The target is an ATP-binding protein from Pseudomonadota, possibly a single domain of it.

Target sequence: MNIQIADITLHIDESLDAENRARIETAIRAVDGVVSVHAQTDRPHLMIVGYNPEKTSSAAILEAATAQGIHAELIGL

Starting antibody Fv, numbered sequentially along each chain: VH: QVQLKESGPGLVAPSQSLSITCTVSGLSLTEHGMNWVRQPPGKGLEWLGMILKYGATYYNSTLKSRLSISKDNSKSQIFLKMNSLQTIDDARYYCVRKEKERGVFAYWGQGTLVTVSA VL: QAVVTQESALTTSPGETVTLTCRSSTGAVKDGHYANWVQEKPDHLFTGLIGATSNRGPGVPARFSGSLIGDKAALTITGAQTEDEAIYFCALWYDVQWVFGGGTKLTVL

Backbone model:
Amino acid sequence: MNIQIADITLHIDESLDAENRARIETAIRAVDGVVSVHAQTDRPHLMIVGYNPEKTSSAAILEAATAQGIHAELIGL
Amino acid sequence: QVQLKESGPGLVAPSQSLSITCTVSGLSLTEHGMNWVRQPPGKGLEWLGMILKYGATYYNSTLKSRLSISKDNSKSQIFLKMNSLQTIDDARYYCVRKEKERGVFAYWGQGTLVTVSA
Amino acid sequence: QAVVTQESALTTSPGETVTLTCRSSTGAVKDGHYANWVQEKPDHLFTGLIGATSNRGPGVPARFSGSLIGDKAALTITGAQTEDEAIYFCALWYDVQWVFGGGTKLTVL
């Protein structure tokens, strides 16, 4: 059984400061099956999330973000 | 059930701006994003950009400086504006919705032909 | 900007299996490119066939399948039909934008 890592791009509508961005990243990383969260300073509305699709889903990752009180949606799908 | 219909000016003079309206029925723009795609005569498809359900926009990087996508949720309308048109912008312009679950470019309008000529 | 490359033209016969490919200038095509396939028939009739590499759209015949083969995305038509004569476009997602390939004209003789 091989682990296949999926990527998904999350768009966050709000302009988050560093503290709030770290809070959102922490919430996403806490989802069992999330392997990585990448955020680039020149793309402040995007997070690229790597995850194990046998453990979690893009829908669960989106919910982890929106449960923090922000407006987000998956793009690329 | 879902219907998309583009309406545009047909003919545009060089260096002028293009405005196209996509009128949507059978779905709510507060729940769905939308894409714009064009096809120059006898050529392939070019993705122009998209607007997300909350209003954020993403654009084809080669055209970004000339494009603006917006919407009016209450009128079920999505707008494409493109500045500084030249003959290379001759194309049929489409609004296109992706089907969420399968990620397919599933719903296409009929397209509106735009010709740039003096 | 990334370039997406497809065969210009392919010819097949009714009942044969044909595979169309979609190459990325940035390297191997992966599931994160969410490869899409769109069929164009006259006059400007567009049908979305495949999304996210392998997901067949609603009402799309089972003979159409999507996959990754080597470094490319692929559309396979198993048992081609005369009505499958069309232009087929692939599109790949590059983090913030879609890029379409140039299209493959499939002739069924």

All structures and effects on binding described here are computed predictions, presumably reasonable, and none has been measured.

The first step is heavy-chain L52->F, in CDR-H2, where the leucine packs against target H11, E73 and I75. Predicted affinity falls, and the variant cannot be placed on the target with confidence. An aromatic ring may be too bulky or rigid for the space between these residues.

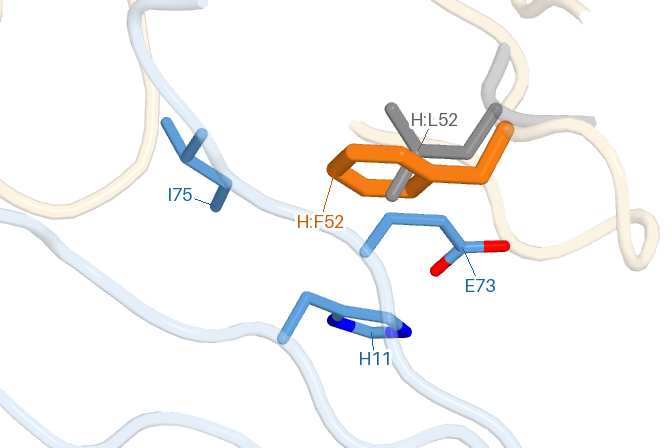
Heavy-chain L52->F beside target H11, E73 and I75, with the old side chain gray, the new one orange and the target residues blue. In every panel, a dashed line is a polar contact in that particular model; some don't hold up in repeat predictions, and the text doesn't count them.

Heavy-chain A56->Q replaces an alanine in the same loop that rests against target H11. The mutation is predicted to diminish binding. No reliable pose emerges, but a long polar side chain plausibly fits poorly where a methyl group meets the histidine.

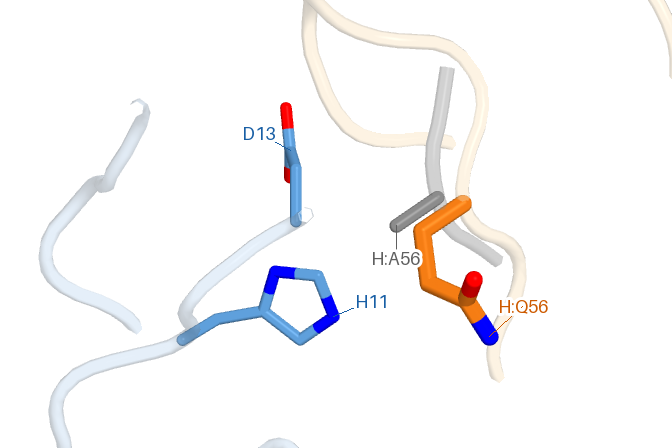
Heavy-chain A56->Q near target H11 and D13.

The next step combines heavy-chain H32->S/Y54->L/A56->I. H32, in CDR-H1, has no consistent contact with the target. Y54 packs on target H71 and forms a backbone hydrogen bond with E73, while A56 lies against target H11. Predicted affinity decreases sharply. The binding geometry becomes uncertain, and the loss cannot be assigned to any one mutation.

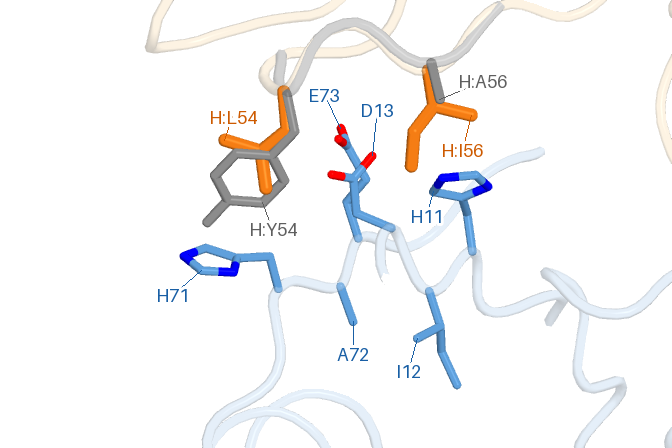
Heavy-chain Y54->L/A56->I, laid onto the parent's pose, with target H11, I12, D13, H71, A72 and E73.

Heavy-chain L52->V shortens the leucine that touches target H11, E73 and I75. The modelled interface deteriorates, again without a dependable pose. Since both a larger and a smaller hydrophobic residue fare worse, the site probably selects for the reach and shape of leucine.

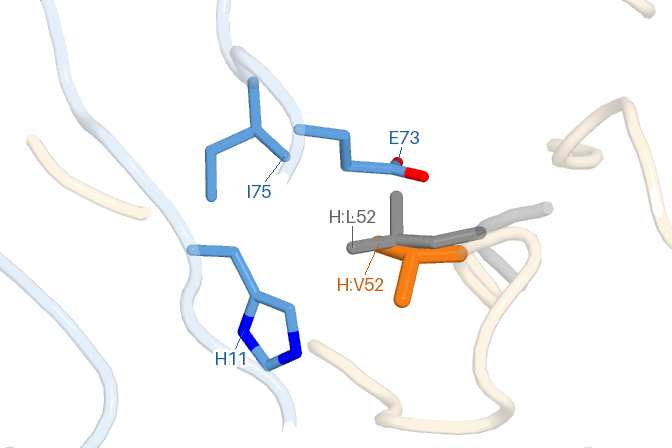
Heavy-chain L52->V beside target H11, E73 and I75.

Heavy-chain Y54->R changes the tyrosine that contacts target H71 and E73. Predicted affinity rises, and the variant becomes the parent sequence. The arginine still packs on target H71, and it adds packing on D13, salt bridges to D13 and E73, and a hydrogen bond to the backbone of A72. Heavy-chain K53 loses its backbone hydrogen bond to target E73. The likely gain is charge complementarity, as a long cationic side chain now serves an acidic patch.

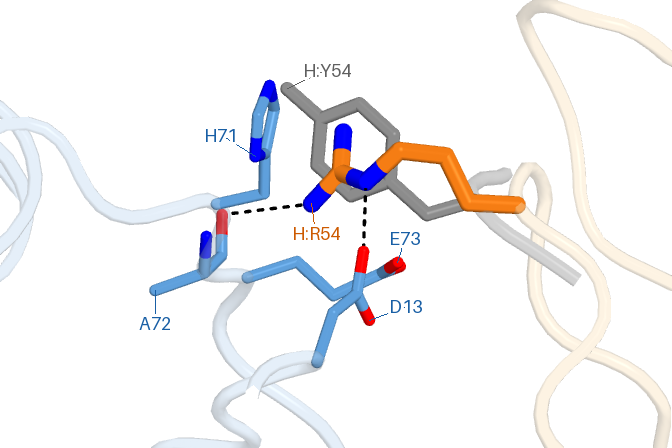
Heavy-chain Y54->R with target D13, H71, A72 and E73.

Light-chain Y34->G removes a CDR-L1 side chain that hydrogen-bonds to the backbone of target D7 and packs on the terminal G76 and L77. The mutation is predicted to be advantageous and is carried forward. The glycine only grazes target G76, but light-chain W98 gains packing on target L77. The contacts do not fully explain the gain, although removing the ring may let the target's C terminus settle differently among the light-chain loops.

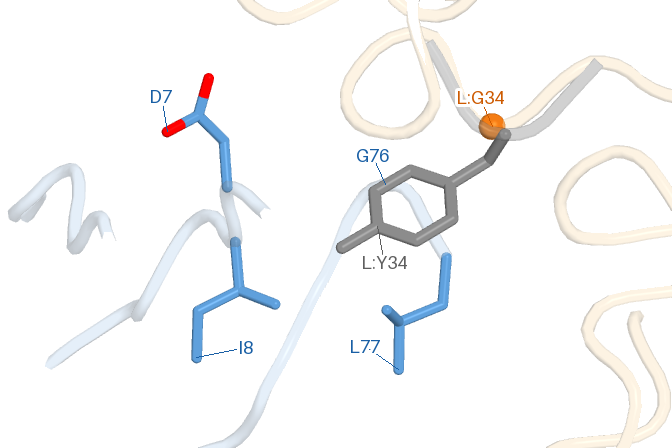
Light-chain Y34->G with target D7, I8, G76 and L77.

Light-chain G34->Y/W93->V/Q97->E restores that tyrosine and alters CDR-L3. In the parent sequence, G34 brushes target G76, W93 hydrogen-bonds to target T9 and packs on T9, I75 and G76, and Q97 makes no lasting contact. The modelled interface improves, and all three mutations enter the parent sequence.

The restored tyrosine now packs on target I8 as well as G76 and L77, and hydrogen-bonds to S58. Light-chain V93 touches target I75 and G76 only lightly, and E97 stays clear of the target. Light-chain K30 gains a hydrogen bond to the backbone of target I5. Heavy-chain K98 moves its hydrogen bond from the backbone of target L77 to that of G76 and packs on L77. Heavy-chain L52 loses its packing on target I75, and light-chain V96 its packing on target R43. The smaller residue at light-chain 93 may give the tyrosine room to sit better, but its effect is not separated from that of Q97->E.

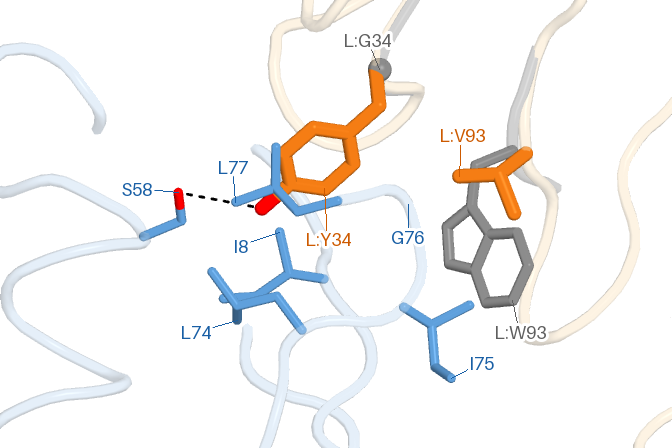
Light-chain G34->Y/W93->V, with the previous binder laid onto the new pose, near target I8, S58, L74, I75, G76 and L77.

Heavy-chain A56->S adds a hydroxyl to an alanine that now only skims target H11. Predicted affinity falls steeply. The serine hydrogen-bonds to target H11, and light-chain V96 gains packing on target I75. However, light-chain K30, Y34 and D95 lose their hydrogen bonds to target I5, S58 and T9, respectively. The new bond may shift the pose at the expense of the light chain's contacts.

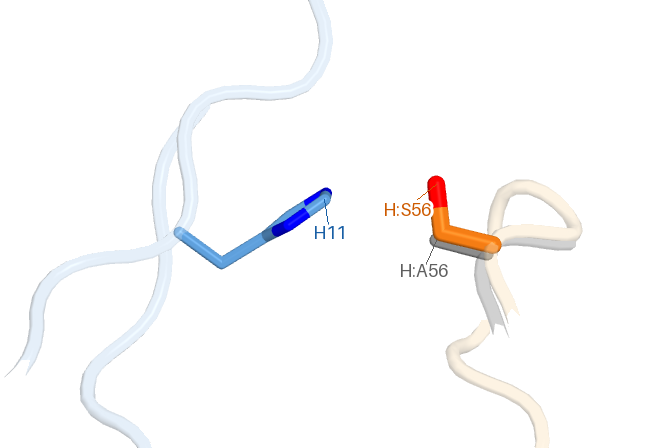
Heavy-chain A56->S beside target H11.

The following step joins heavy-chain K53->R/A56->S with light-chain D95->E. K53 and A56 lie just within reach of target E73 and H11, respectively. D95, in CDR-L3, has a backbone hydrogen bond with target T9 and a salt bridge to R43. The combination is predicted to diminish binding. R53 forms salt bridges to target D13 and E73, and S56 bonds to target H11. E95 keeps the bridge to target R43 and packs on I48, but lacks the bond to T9. The loss is smaller than with A56->S alone, so the other mutations may partly offset the serine.

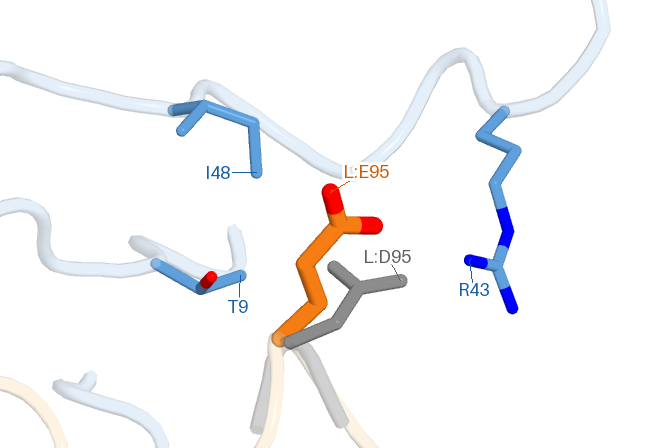
Light-chain D95->E with target T9, R43 and I48, in the variant carrying heavy-chain K53->R/A56->S.

Heavy-chain A56->S/T57->A is then paired with light-chain D95->E. A56 is at the margin of target H11, T57 has no stable contact, and D95 engages target T9 and R43. Predicted affinity decreases. Here the serine only brushes target H11, and A57 remains out of contact. E95 again trades the bond to target T9 for packing on I48, and light-chain Y34 loses its packing on target I8. Weaker light-chain anchoring along this target strand may contribute, though the individual effects are unresolved.

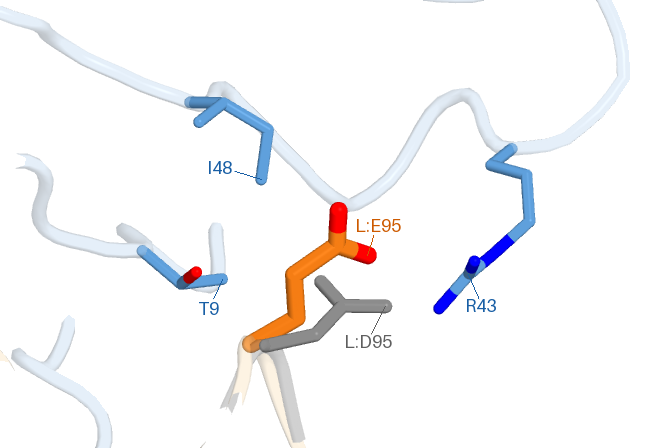
Light-chain D95->E with target T9, R43 and I48, in the variant carrying heavy-chain A56->S/T57->A.

Another step combines heavy-chain R54->F/Y58->L with light-chain D95->E. R54 packs on target D13 and H71 and, in the current pose, forms a salt bridge with D13. Y58, also in CDR-H2, hydrogen-bonds to target H11 and packs on H11, L46 and I75, while D95 holds target T9 and R43. The modelled interface deteriorates severely. F54 retains the packing without the salt bridge, L58 scarcely reaches target H11 and I75, and E95 behaves as before. Light-chain K30 and Y34 lose their bonds to target I5 and S58. Heavy-chain L52 and light-chain V96 gain packing on target I75, which apparently cannot replace so much polar contact.

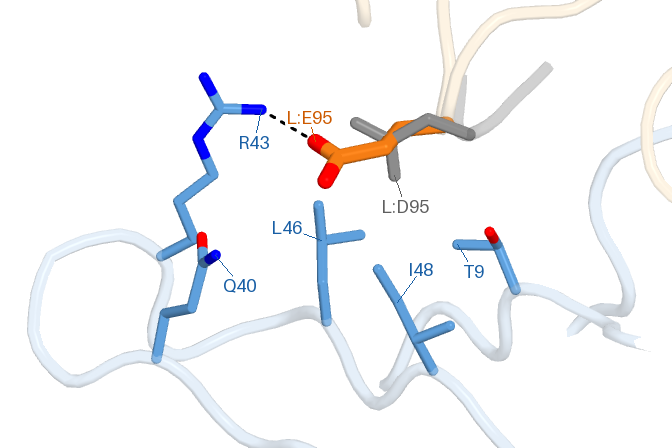
Light-chain D95->E with target T9, Q40, R43, L46 and I48.

Heavy-chain A56->Q is next tested with light-chain G32->D/Y34->N. A56 borders target H11, and G32, in CDR-L1, lies loosely against target A6, D7, I8 and Y51. Y34 packs on target I8, G76 and L77 and bonds to S58. These mutations are predicted to be highly damaging, and no trustworthy pose remains. An aspartate near target D7 could be repelled, and asparagine cannot reproduce the ring's packing, but A56->Q was already unfavorable alone in the starting design.

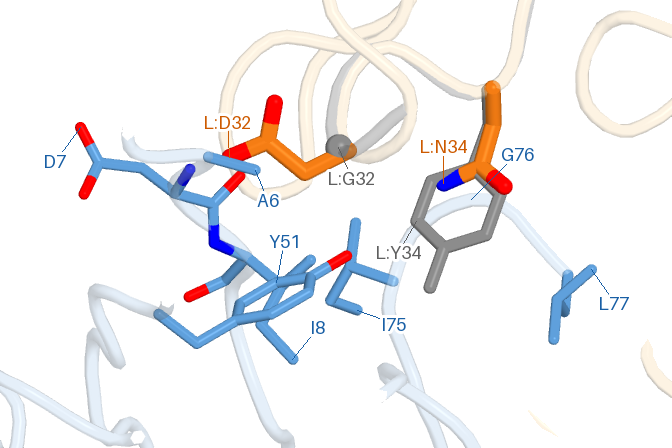
Light-chain G32->D/Y34->N, laid onto the parent's pose, with target A6, D7, I8, Y51, I75, G76 and L77.

Heavy-chain R54->F, taken alone, replaces the arginine that pairs with target D13 and packs on H71. Predicted affinity falls by a wide margin, and the pose is no longer well defined. Together with the earlier gain over tyrosine, this suggests that the acidic patch needs arginine's charge and hydrogen-bond donors more than an aromatic surface.

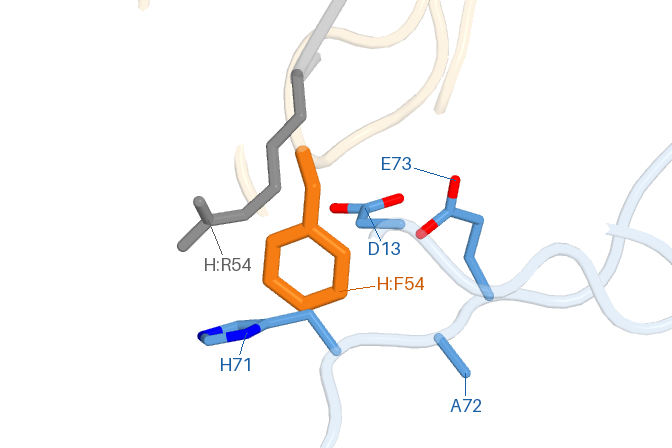
Heavy-chain R54->F with target D13, H71, A72 and E73.

Heavy-chain R54->K/A56->L is combined with light-chain K30->Y. R54 contacts target D13 and H71, and A56 skims target H11. K30, in CDR-L1, packs on target I5 and A6 and bonds to the I5 backbone. Predicted affinity decreases greatly. K54 hardly touches target D13, and L56 packs on target H45. Y30 packs on target A6 and bonds to the D7 backbone, while light-chain D31 gains hydrogen bonds to target Y51 and S58. Meanwhile, heavy-chain Y58 loses its hold on target H11, and L52 its packing on target E73. The light-chain gains seem to come at the cost of CDR-H2, and keeping a positive charge at heavy-chain 54 is insufficient in this combination.

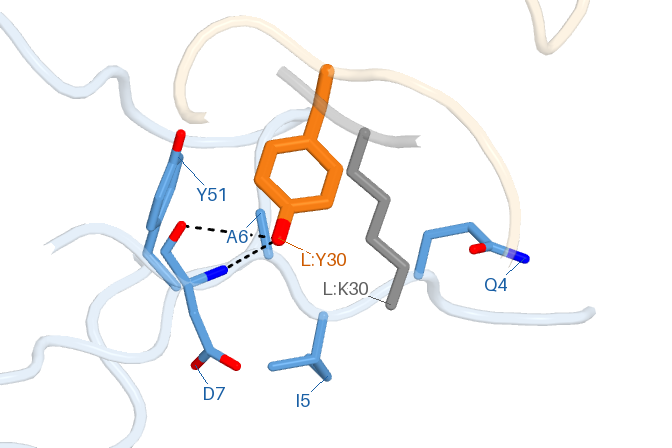
Light-chain K30->Y with target Q4, I5, A6, D7 and Y51.

Heavy-chain K53->Y changes a lysine that has only glancing contact with target E73. The mutation is predicted to diminish binding strongly. The tyrosine packs on target E73 and light-chain V96 gains packing on target I75, but light-chain D95 loses its backbone bond to target T9. Even without a salt bridge, the lysine may help offset the negative charge of this patch.

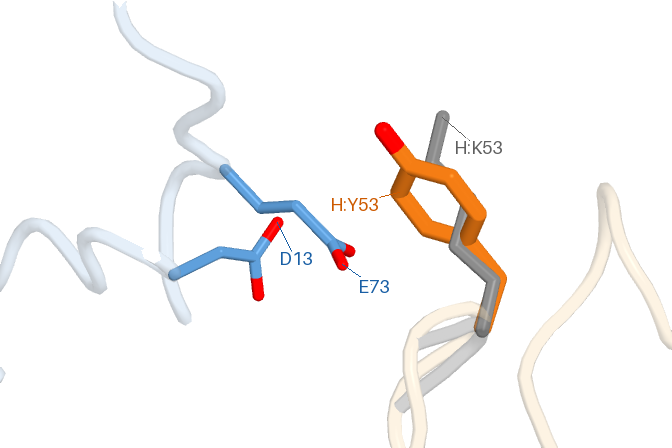
Heavy-chain K53->Y near target D13 and E73.

Light-chain W98->F shrinks the CDR-L3 ring that packs on target G76. Predicted affinity falls. Phenylalanine keeps that contact, while heavy-chain L52 loses its packing on target E73. The contacts offer only a partial explanation, but the broader indole may support the target's C terminus better.

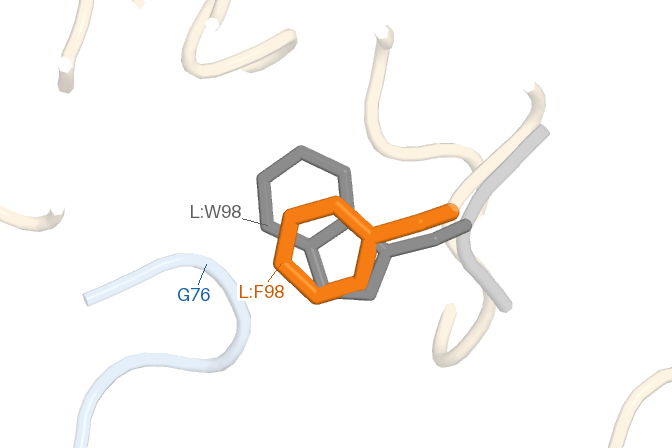
Light-chain W98->F beside target G76.

Heavy-chain Y58->I replaces the tyrosine that bonds to target H11 and packs on H11, L46 and I75. The modelled interface deteriorates markedly. Isoleucine retains only a faint contact with target I75. Light-chain V96 gains packing there, but light-chain K30 and Y34 lose their bonds to target I5 and S58. As with leucine at this position, an aliphatic side chain appears to lack the reach and hydroxyl needed to hold target H11.

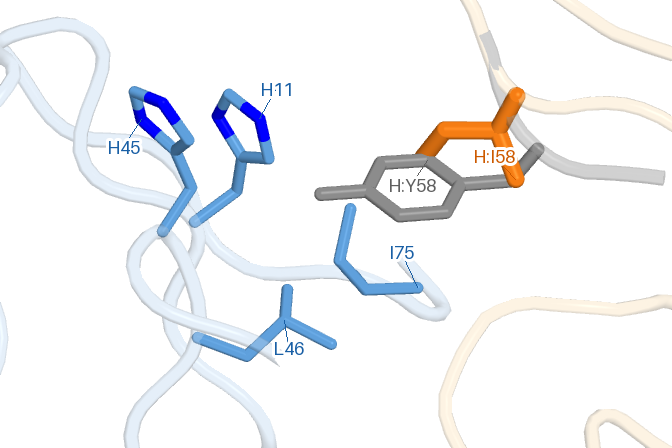
Heavy-chain Y58->I with target H11, H45, L46 and I75.

Light-chain G32->D/Y34->D/V93->Y alters both CDR-L1 and CDR-L3. G32 sits loosely by target A6, D7, I8 and Y51, Y34 engages target I8, S58, G76 and L77, and V93 brushes target I75 and G76. The step is predicted to be very damaging and yields no credible pose. Added acidic groups near target D7 and the hydrophobic C-terminal residues, or renewed bulk at light-chain 93, could each contribute.

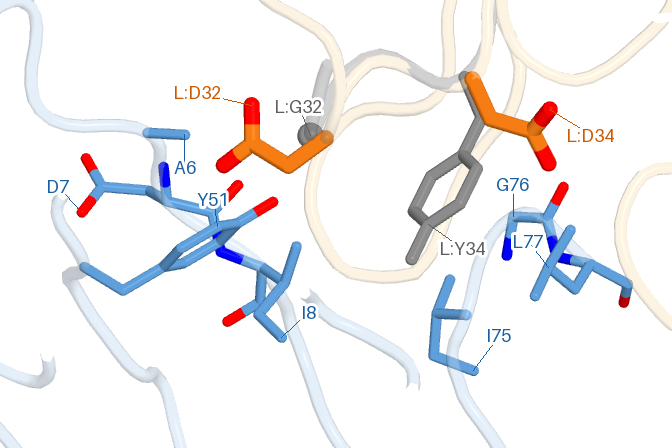
Light-chain G32->D/Y34->D, laid onto the parent's pose, with target A6, D7, I8, Y51, I75, G76 and L77.

The best design overall carries heavy-chain Y54->R and light-chain W93->V/Q97->E, with light-chain Y34 restored. Its predicted affinity is far higher than that of the starting design, and its interface is modelled with confidence.

Final sequence: VH: QVQLKESGPGLVAPSQSLSITCTVSGLSLTEHGMNWVRQPPGKGLEWLGMILKRGATYYNSTLKSRLSISKDNSKSQIFLKMNSLQTIDDARYYCVRKEKERGVFAYWGQGTLVTVSA VL: QAVVTQESALTTSPGETVTLTCRSSTGAVKDGHYANWVQEKPDHLFTGLIGATSNRGPGVPARFSGSLIGDKAALTITGAQTEDEAIYFCALVYDVEWVFGGGTKLTVL

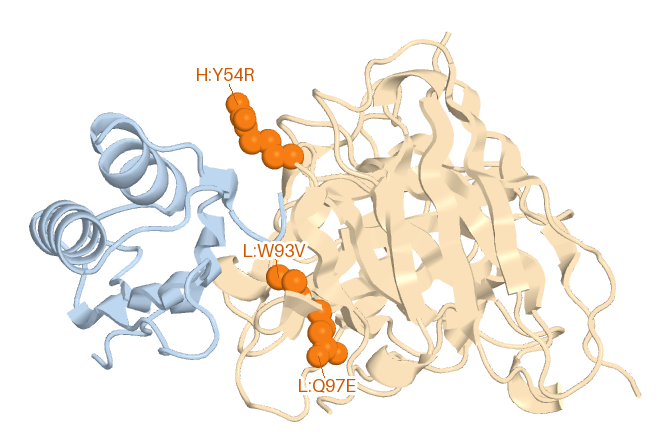
The final complex, with the target pale blue, the binder pale orange and the side chains that differ from the start shown as orange spheres.

The predictions favor a binder that holds the target's acidic patch, the surface around its H11, and its C terminus together. On the heavy chain, this means arginine at 54 for target D13 and H71, lysine retained at 53, leucine at 52 against target H11 and E73, and tyrosine at 58 across target H11, L46 and I75. Heavy-chain 56 does best as alanine. Heavy-chain M50 packs on target I75, and heavy-chain K98 meets target G76 and L77, though neither was varied.

On the light chain, the favored arrangement has tyrosine at 34 against target I8, S58, G76 and L77, alongside the small V93 and E97, which were introduced together. Tryptophan at 98 covers target G76. Light-chain K30 and D95 supply hydrogen bonds to target I5 and T9, with D95 also pairing with target R43 and the neighboring V96 packing on target L46.

The predictions disfavor aromatic residues at heavy-chain 52, 53 and 54, valine at 52, polar residues at 56 and aliphatic ones at 58, as well as phenylalanine at light-chain 98. Bulky hydrophobic residues at heavy-chain 56 and added acids at light-chain 32 and 34 also look unfavorable, although they were seen only in combinations. A new local contact tends not to help when it costs hydrogen bonds elsewhere in the interface.